Researcher: The target is a bacterial antitoxin: MDNDIKTWLYDILQSINEIDSFFDNKPRIFEEYVSDIKTKRAIVRDLEIIGEAVNRIRKKDKNFKLDNAEKIVGTRNRIIHGYDKISDDLIWSIVINHLPKLKDEVTGLFYD

The starting nanobody, numbered sequentially along its chain, is: QVQLVESGGGLVQPGGSLRLSCVASGFIINNGTAVITGWFRQAPGKEREGLSRIGENSPDYTSYSDSVKGRFTISRDNAKNTVYLQMNSLKPEDTAVYYCARHVVYIREGTERMYWGQGTQVTVSS

Here is the predicted structure of the unmutated complex.
Amino acid sequence: MDNDIKTWLYDILQSINEIDSFFDNKPRIFEEYVSDIKTKRAIVRDLEIIGEAVNRIRKKDKNFKLDNAEKIVGTRNRIIHGYDKISDDLIWSIVINHLPKLKDEVTGLFYD
Amino acid sequence: QVQLVESGGGLVQPGGSLRLSCVASGFIINNGTAVITGWFRQAPGKEREGLSRIGENSPDYTSYSDSVKGRFTISRDNAKNTVYLQMNSLKPEDTAVYYCARHVVYIREGTERMYWGQGTQVTVSS
């Protein structure tokens, strides 16, 4: 695997790890997330980092498959362009439903 | 001390079935690690072959080699720290030592390590 791509895959895992650390071993409760402005902003920043890493990987290898990154990249672009408050449910869905799948997918690529 | 222990191998007739188990112990799994567990096999005189793998965080993240797709099914039981390989429609060419393996990415360190079990023999006798 290309060393630059490997570095960007580590960046993805690092950002997922940071998001997971915001919840530690506590129950993941949407209403607590909605009211926690600092955590919400930190998660948005980590999703931006993930989306940028995916973009860099694809620029270097246009056929590189990260099936579970598509929704994150699309959502990152909407978040960055100032779509305030349209997305608590969407960001939460990414954190709960999509990041675990992406973590496993990226981990599997180190195998290959 | 980390350990992977395979069991469930043995002698079986062509067309038969076996279920392998891989019990993991001593691993520290947290948000600072990323883990995939899977199965490999090695027949005498051949290179080790990856068969299947399953993700730690999503039960839907599974993959299979073409040689076993449709016949073998990987699964896990997190309460037992166990990963299974259900092998159906066994053929003589499936005769091999089967190894459980776990790949751990240490995210903060930026390093990775593969851990192996001792292996279990599967013999498919015609």

Modeller: Every structure and binding outcome discussed here is computed rather than measured.

Researcher: Binder Ile36, in CDR1, rests against target Thr107 and Tyr111. Does Ile36 to Asn loosen the hold?

Modeller: No, the predicted hold is about the same, so the starting design remains the incumbent, our best so far. Asn keeps target Thr107 and trades Tyr111 for a hydrogen bond to the Asp104 backbone, which may compensate.

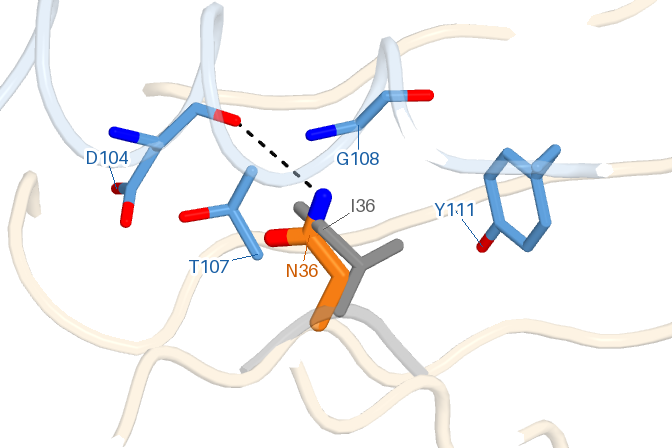
Ile36 to Asn near target Asp104, Thr107 and Tyr111, with the old side chain gray, the new orange and the target blue. Throughout, dashed lines are the polar contacts of just the one model drawn; only those that persist from model to model count as bonds in the text.

Researcher: Binder Tyr61 in CDR2 touches target Asp104 and Glu105, while Val105 in CDR3 meets target Tyr10, Leu13 and Phe110. Tyr61 to His with Val105 to Trp would impair recognition. True?

Modeller: True, predicted recognition suffers. His adds a hydrogen bond to the target's backbone, but Trp keeps only Tyr10, and binder Glu112 loses its salt bridge to target Lys6. Trp may be too bulky, though neither mutation is tested alone.

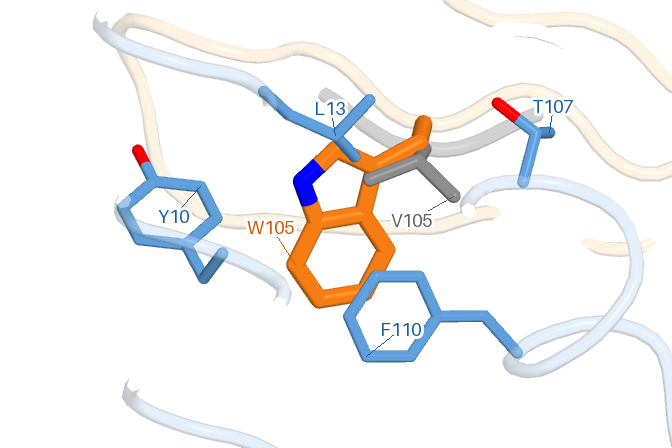
Val105 to Trp near target Tyr10, Leu13 and Phe110.

Researcher: Binder Ala34, in CDR1, sits against target Leu13 and Thr107. Is Ala34 to Trp tolerated without loss of affinity?

Modeller: No, predicted affinity falls sharply, and no reliable binding arrangement emerges. A space between helices that suits a methyl group probably cannot take an indole ring.

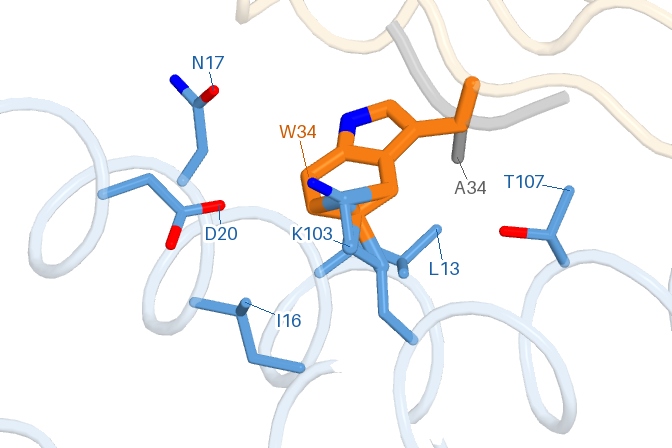
Ala34 to Trp near target Leu13, Asn17 and Thr107.

Researcher: In CDR2, Arg53 touches target Tyr111 and pairs with Asp112, while binder Tyr61 meets target Asp104 and Glu105. Would Arg53 to Asn with Tyr61 to Asp be preferred over the incumbent?

Modeller: No, the incumbent is predicted to bind better. The variant docks differently, with both new residues hydrogen bonding to target Asn77 and Asp61 pairing with target Arg76. Removing a positive charge and adding a negative one plausibly disfavors the original acidic patch.

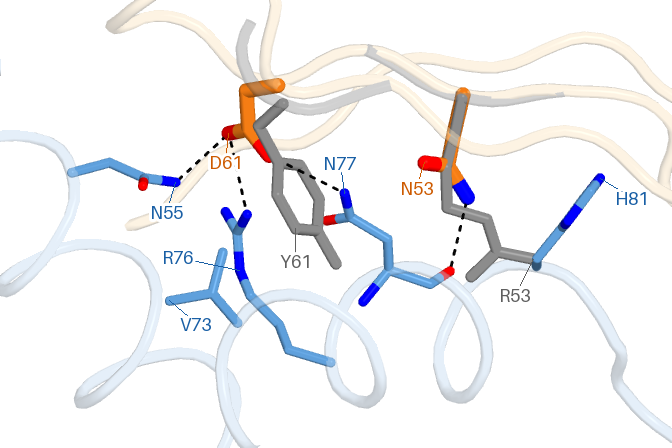
Arg53 to Asn and Tyr61 to Asp near target Asn55, Arg76 and Asn77, with the old binder overlaid on the new pose.

Researcher: Binder Ile107, in CDR3, contacts target Leu13 and Gln14. Evaluate the effect of Ile107 to Leu on affinity.

Modeller: There is no discernible predicted effect. Leu keeps those partners and adds target Tyr10 and a backbone hydrogen bond to Gln14, so extra contacts need not bring a gain.

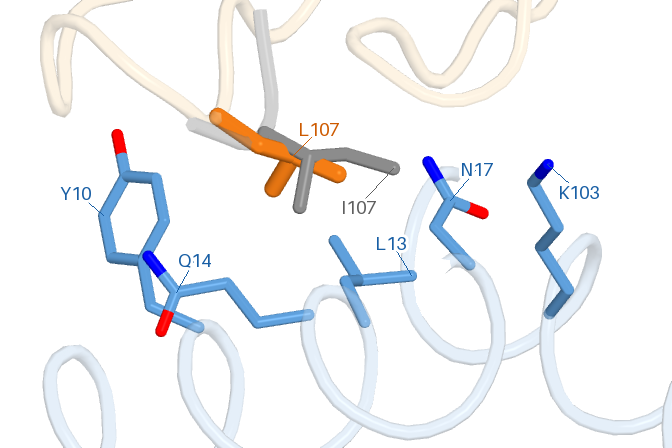
Ile107 to Leu near target Tyr10, Leu13 and Gln14.

Researcher: Binder Ile107 thus still meets target Leu13 and Gln14, and Thr111 in the same loop grazes target Tyr10. What does Ile107 to Val with Thr111 to Ser do to binding?

Modeller: It strengthens predicted binding, and both mutations enter the incumbent. Their contacts are unchanged and do not explain the gain, and this round cannot separate their contributions.

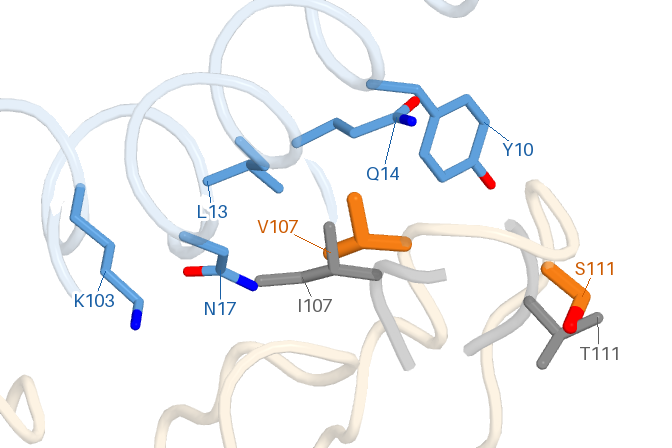
Ile107 to Val and Thr111 to Ser near target Tyr10, Leu13 and Gln14.

Researcher: Binder Glu112, in CDR3, forms a salt bridge with target Lys6 and touches Phe110. Does Glu112 to Asp reduce the hold?

Modeller: No, the modelled hold is essentially unaffected, so Glu stays. Asp retains both contacts and hydrogen bonds to target Tyr10, suggesting either acid can serve.

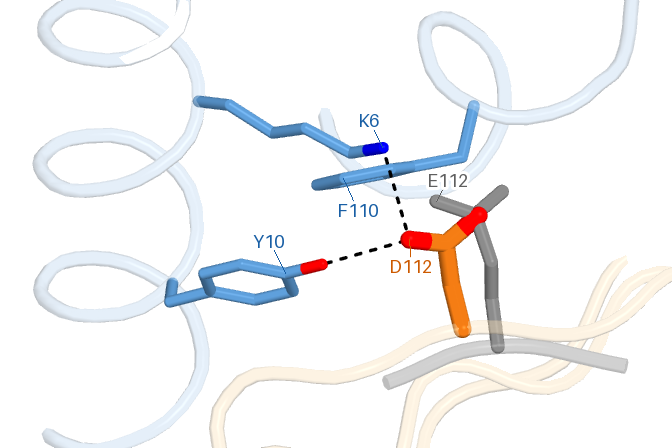
Glu112 to Asp near target Lys6, Tyr10 and Phe110.

Researcher: Binder Gly110, also in CDR3, hydrogen bonds through its backbone to target Tyr10. Gly110 to Arg would impair recognition. True?

Modeller: Not true; predicted recognition improves greatly, and Arg joins the incumbent. It keeps that bond, lies against target Tyr10, forms a salt bridge with Asp11, and hydrogen bonds to Gln14 and the Thr7 backbone. Its long, positive side chain likely reaches helix partners that glycine cannot.

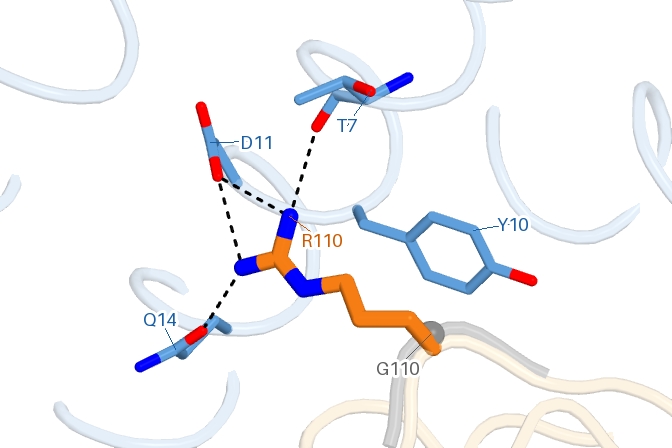
Gly110 to Arg near target Thr7, Tyr10, Asp11 and Gln14.

Researcher: Binder Tyr106, in CDR3, only brushes target Tyr10. Is Tyr106 to Phe tolerated?

Modeller: Yes, with computed affinity about unchanged, so Tyr stays. Phe is equally peripheral, suggesting the hydroxyl contributes little.

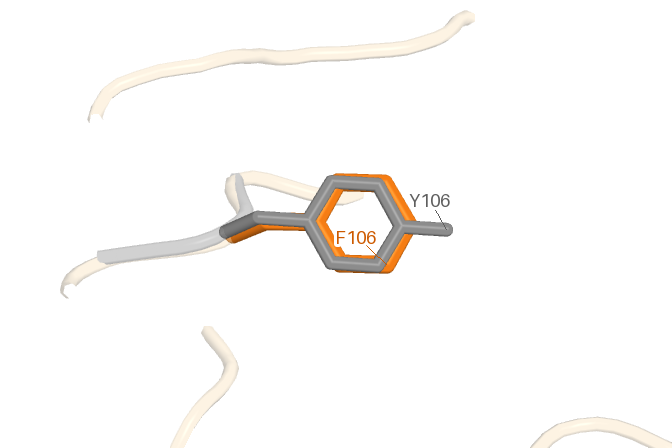
Tyr106 to Phe, with no target residue close enough to draw.

Researcher: Binder Arg53 now touches target Gly108 and Tyr111 and bonds to the Gly108 backbone. Binder Arg110 engages target Thr7, Tyr10, Asp11 and Gln14. Would Arg53 to Tyr with Arg110 to Lys be preferred?

Modeller: No, the incumbent is expected to bind better. Tyr preserves the packing and Lys the salt bridge, but hydrogen bonds to target Gly108, Thr7 and Gln14 vanish. Arginine's branched hydrogen-bonding head may matter at either position or both.

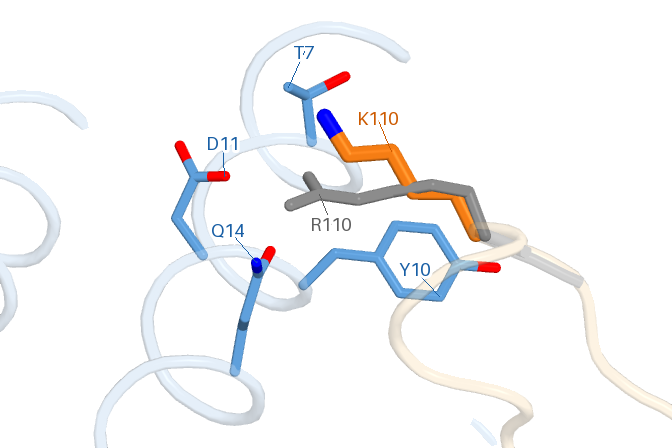
Arg110 to Lys near target Thr7, Tyr10, Asp11 and Gln14.

Researcher: Binder His103, in CDR3, lies against target Phe110 and Tyr111 and hydrogen bonds to their backbones. Evaluate His103 to Leu.

Modeller: Predicted affinity increases, and Leu is carried forward. It gives up those bonds but still touches both residues, while binder Glu112 trades its contact with target Phe110 for a hydrogen bond to Tyr10. This aromatic patch probably prefers a nonpolar partner, which costs less to remove from water.

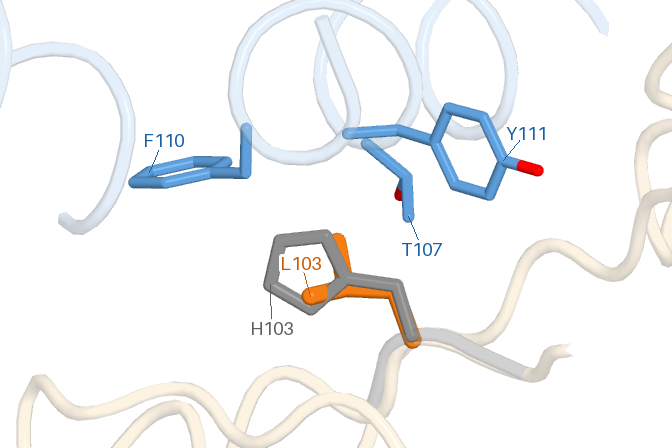
His103 to Leu near target Thr107, Phe110 and Tyr111.

Researcher: Binder Ile36 still meets target Thr107 and Tyr111. What does Ile36 to Thr do to binding?

Modeller: Nothing notable in the predictions, so Ile stays. Thr keeps both contacts, though binder Arg53 loses its bond to target Gly108. As with Asn, the position seems to accept a modest polar residue.

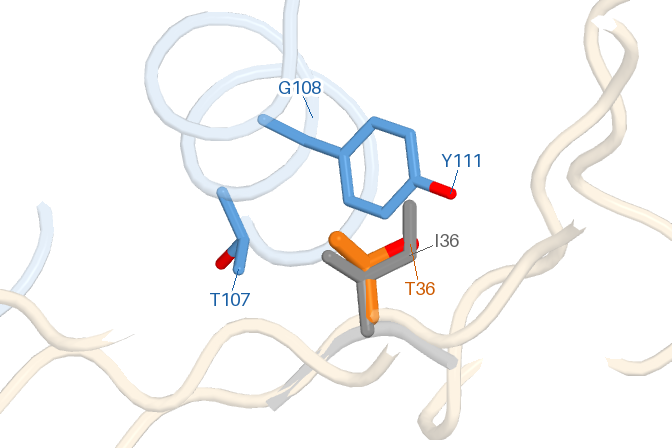
Ile36 to Thr near target Thr107, Gly108 and Tyr111.

Researcher: Binder Ser111 skims target Tyr10. Does Ser111 to Gln weaken the hold?

Modeller: No, the predicted hold is much the same, and Ser stays. Gln also hardly reaches Tyr10, so its length apparently goes unused.

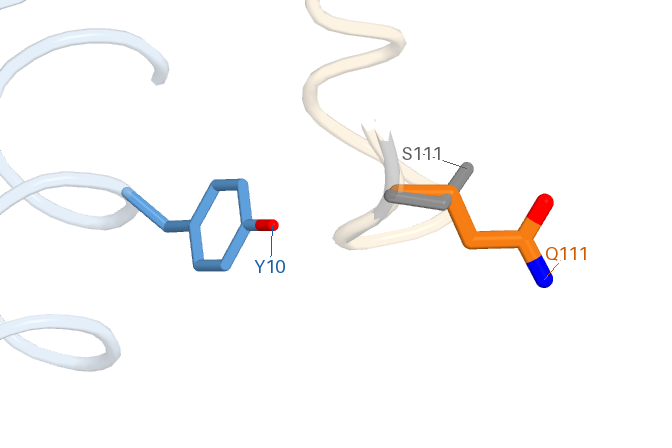
Ser111 to Gln near target Tyr10.

Researcher: Binder Gly32, in CDR1, makes marginal contact with target Asn17. Gly32 to Gln would impair recognition. True?

Modeller: Not true; modelled recognition stays steady, and Gly is retained. Binder Thr33 gains a backbone hydrogen bond to target Lys103, but Gln remains at the fringe, which may be why it matters little.

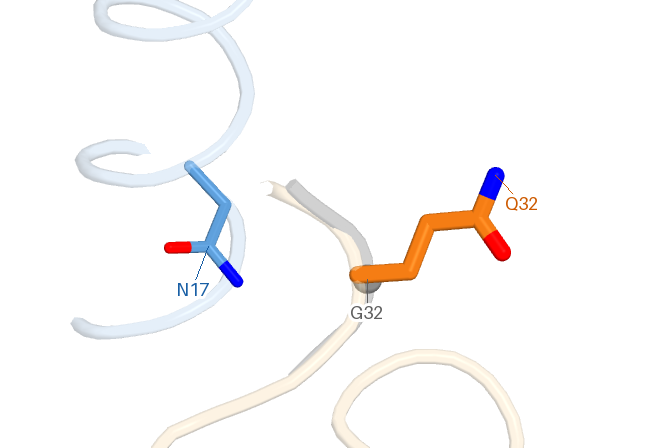
Gly32 to Gln near target Asn17.

Researcher: Next door, binder Asn31 touches target Asn17 and Ser21, hydrogen bonding to Asp24 and, through its backbone, to Asn17. Is Asn31 to Thr tolerated?

Modeller: Yes, with similar predicted affinity, so Asn stays. Thr loses target Asp24, keeps the rest and adds contact with Asp20. The lost bond seems dispensable or offset.

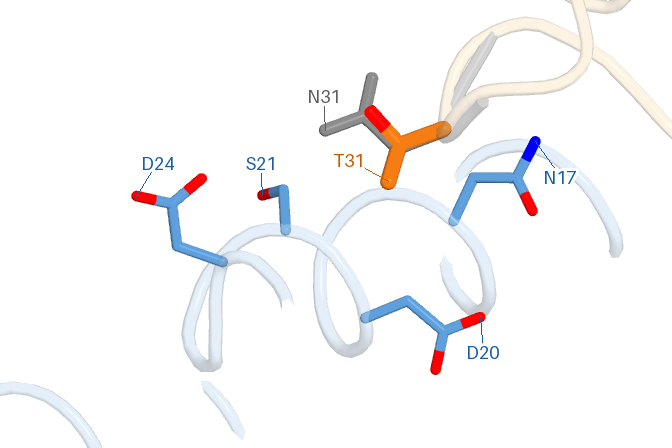
Asn31 to Thr near target Asn17, Asp20, Ser21 and Asp24.

Researcher: Binder Ser111 still just grazes target Tyr10. Would Ser111 to Asp be preferred over the incumbent?

Modeller: No; neither is predicted to bind better. Asp makes a backbone hydrogen bond to Tyr10, but its charge apparently finds no partner.

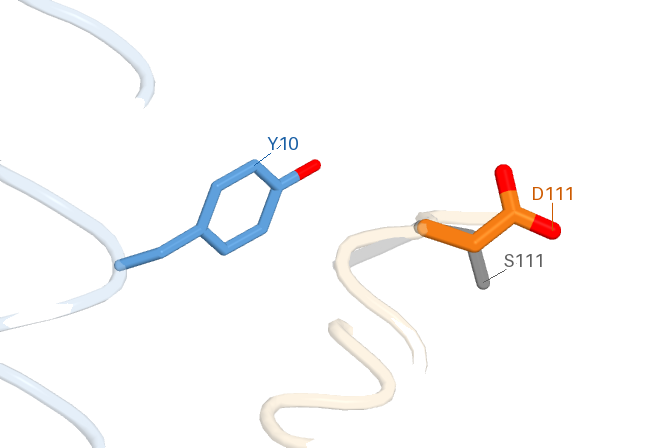
Ser111 to Asp near target Tyr10.

Researcher: Which design ranks best overall?

Modeller: The one carrying His103 to Leu, Ile107 to Val, Gly110 to Arg and Thr111 to Ser. Its interface is confidently modelled, and it is predicted to bind far better than the start: QVQLVESGGGLVQPGGSLRLSCVASGFIINNGTAVITGWFRQAPGKEREGLSRIGENSPDYTSYSDSVKGRFTISRDNAKNTVYLQMNSLKPEDTAVYYCARLVVYVRERSERMYWGQGTQVTVSS

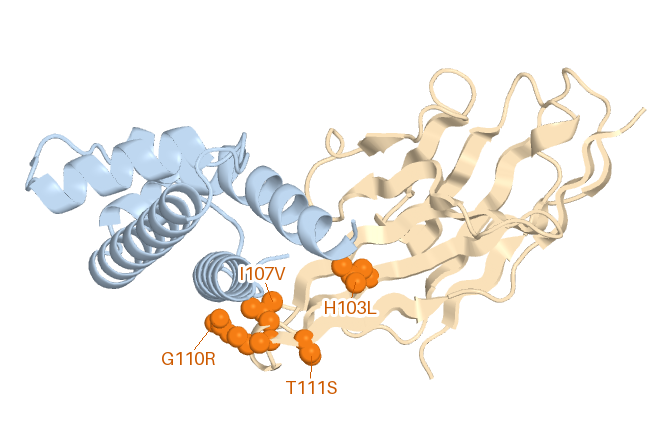
The final complex, with the target pale blue, the binder pale orange and side chains differing from the start as orange spheres.

Researcher: What does this target want from a binder?

Modeller: The predictions favor Arg at binder position 110, reaching target Asp11 and its helix neighbors. They favor aliphatic residues, binder Ala34, Leu103, Val105 and Val107, across target Tyr10, Leu13, Phe110 and Tyr111. Around these, an acid at binder 112 pairs with target Lys6, binder Arg53 pairs with target Asp112, and CDR2 residues 56 to 58 and Tyr61 engage target Asp104.

Binder positions 31, 32, 36 and 106 accept the mutations tried without predicted gain, as does Ser111. The predictions argue most strongly against Trp at 34. On the less certain evidence of paired mutations, they also disfavor bulk at 105, a more negative CDR2, and replacing the arginines at 53 and 110.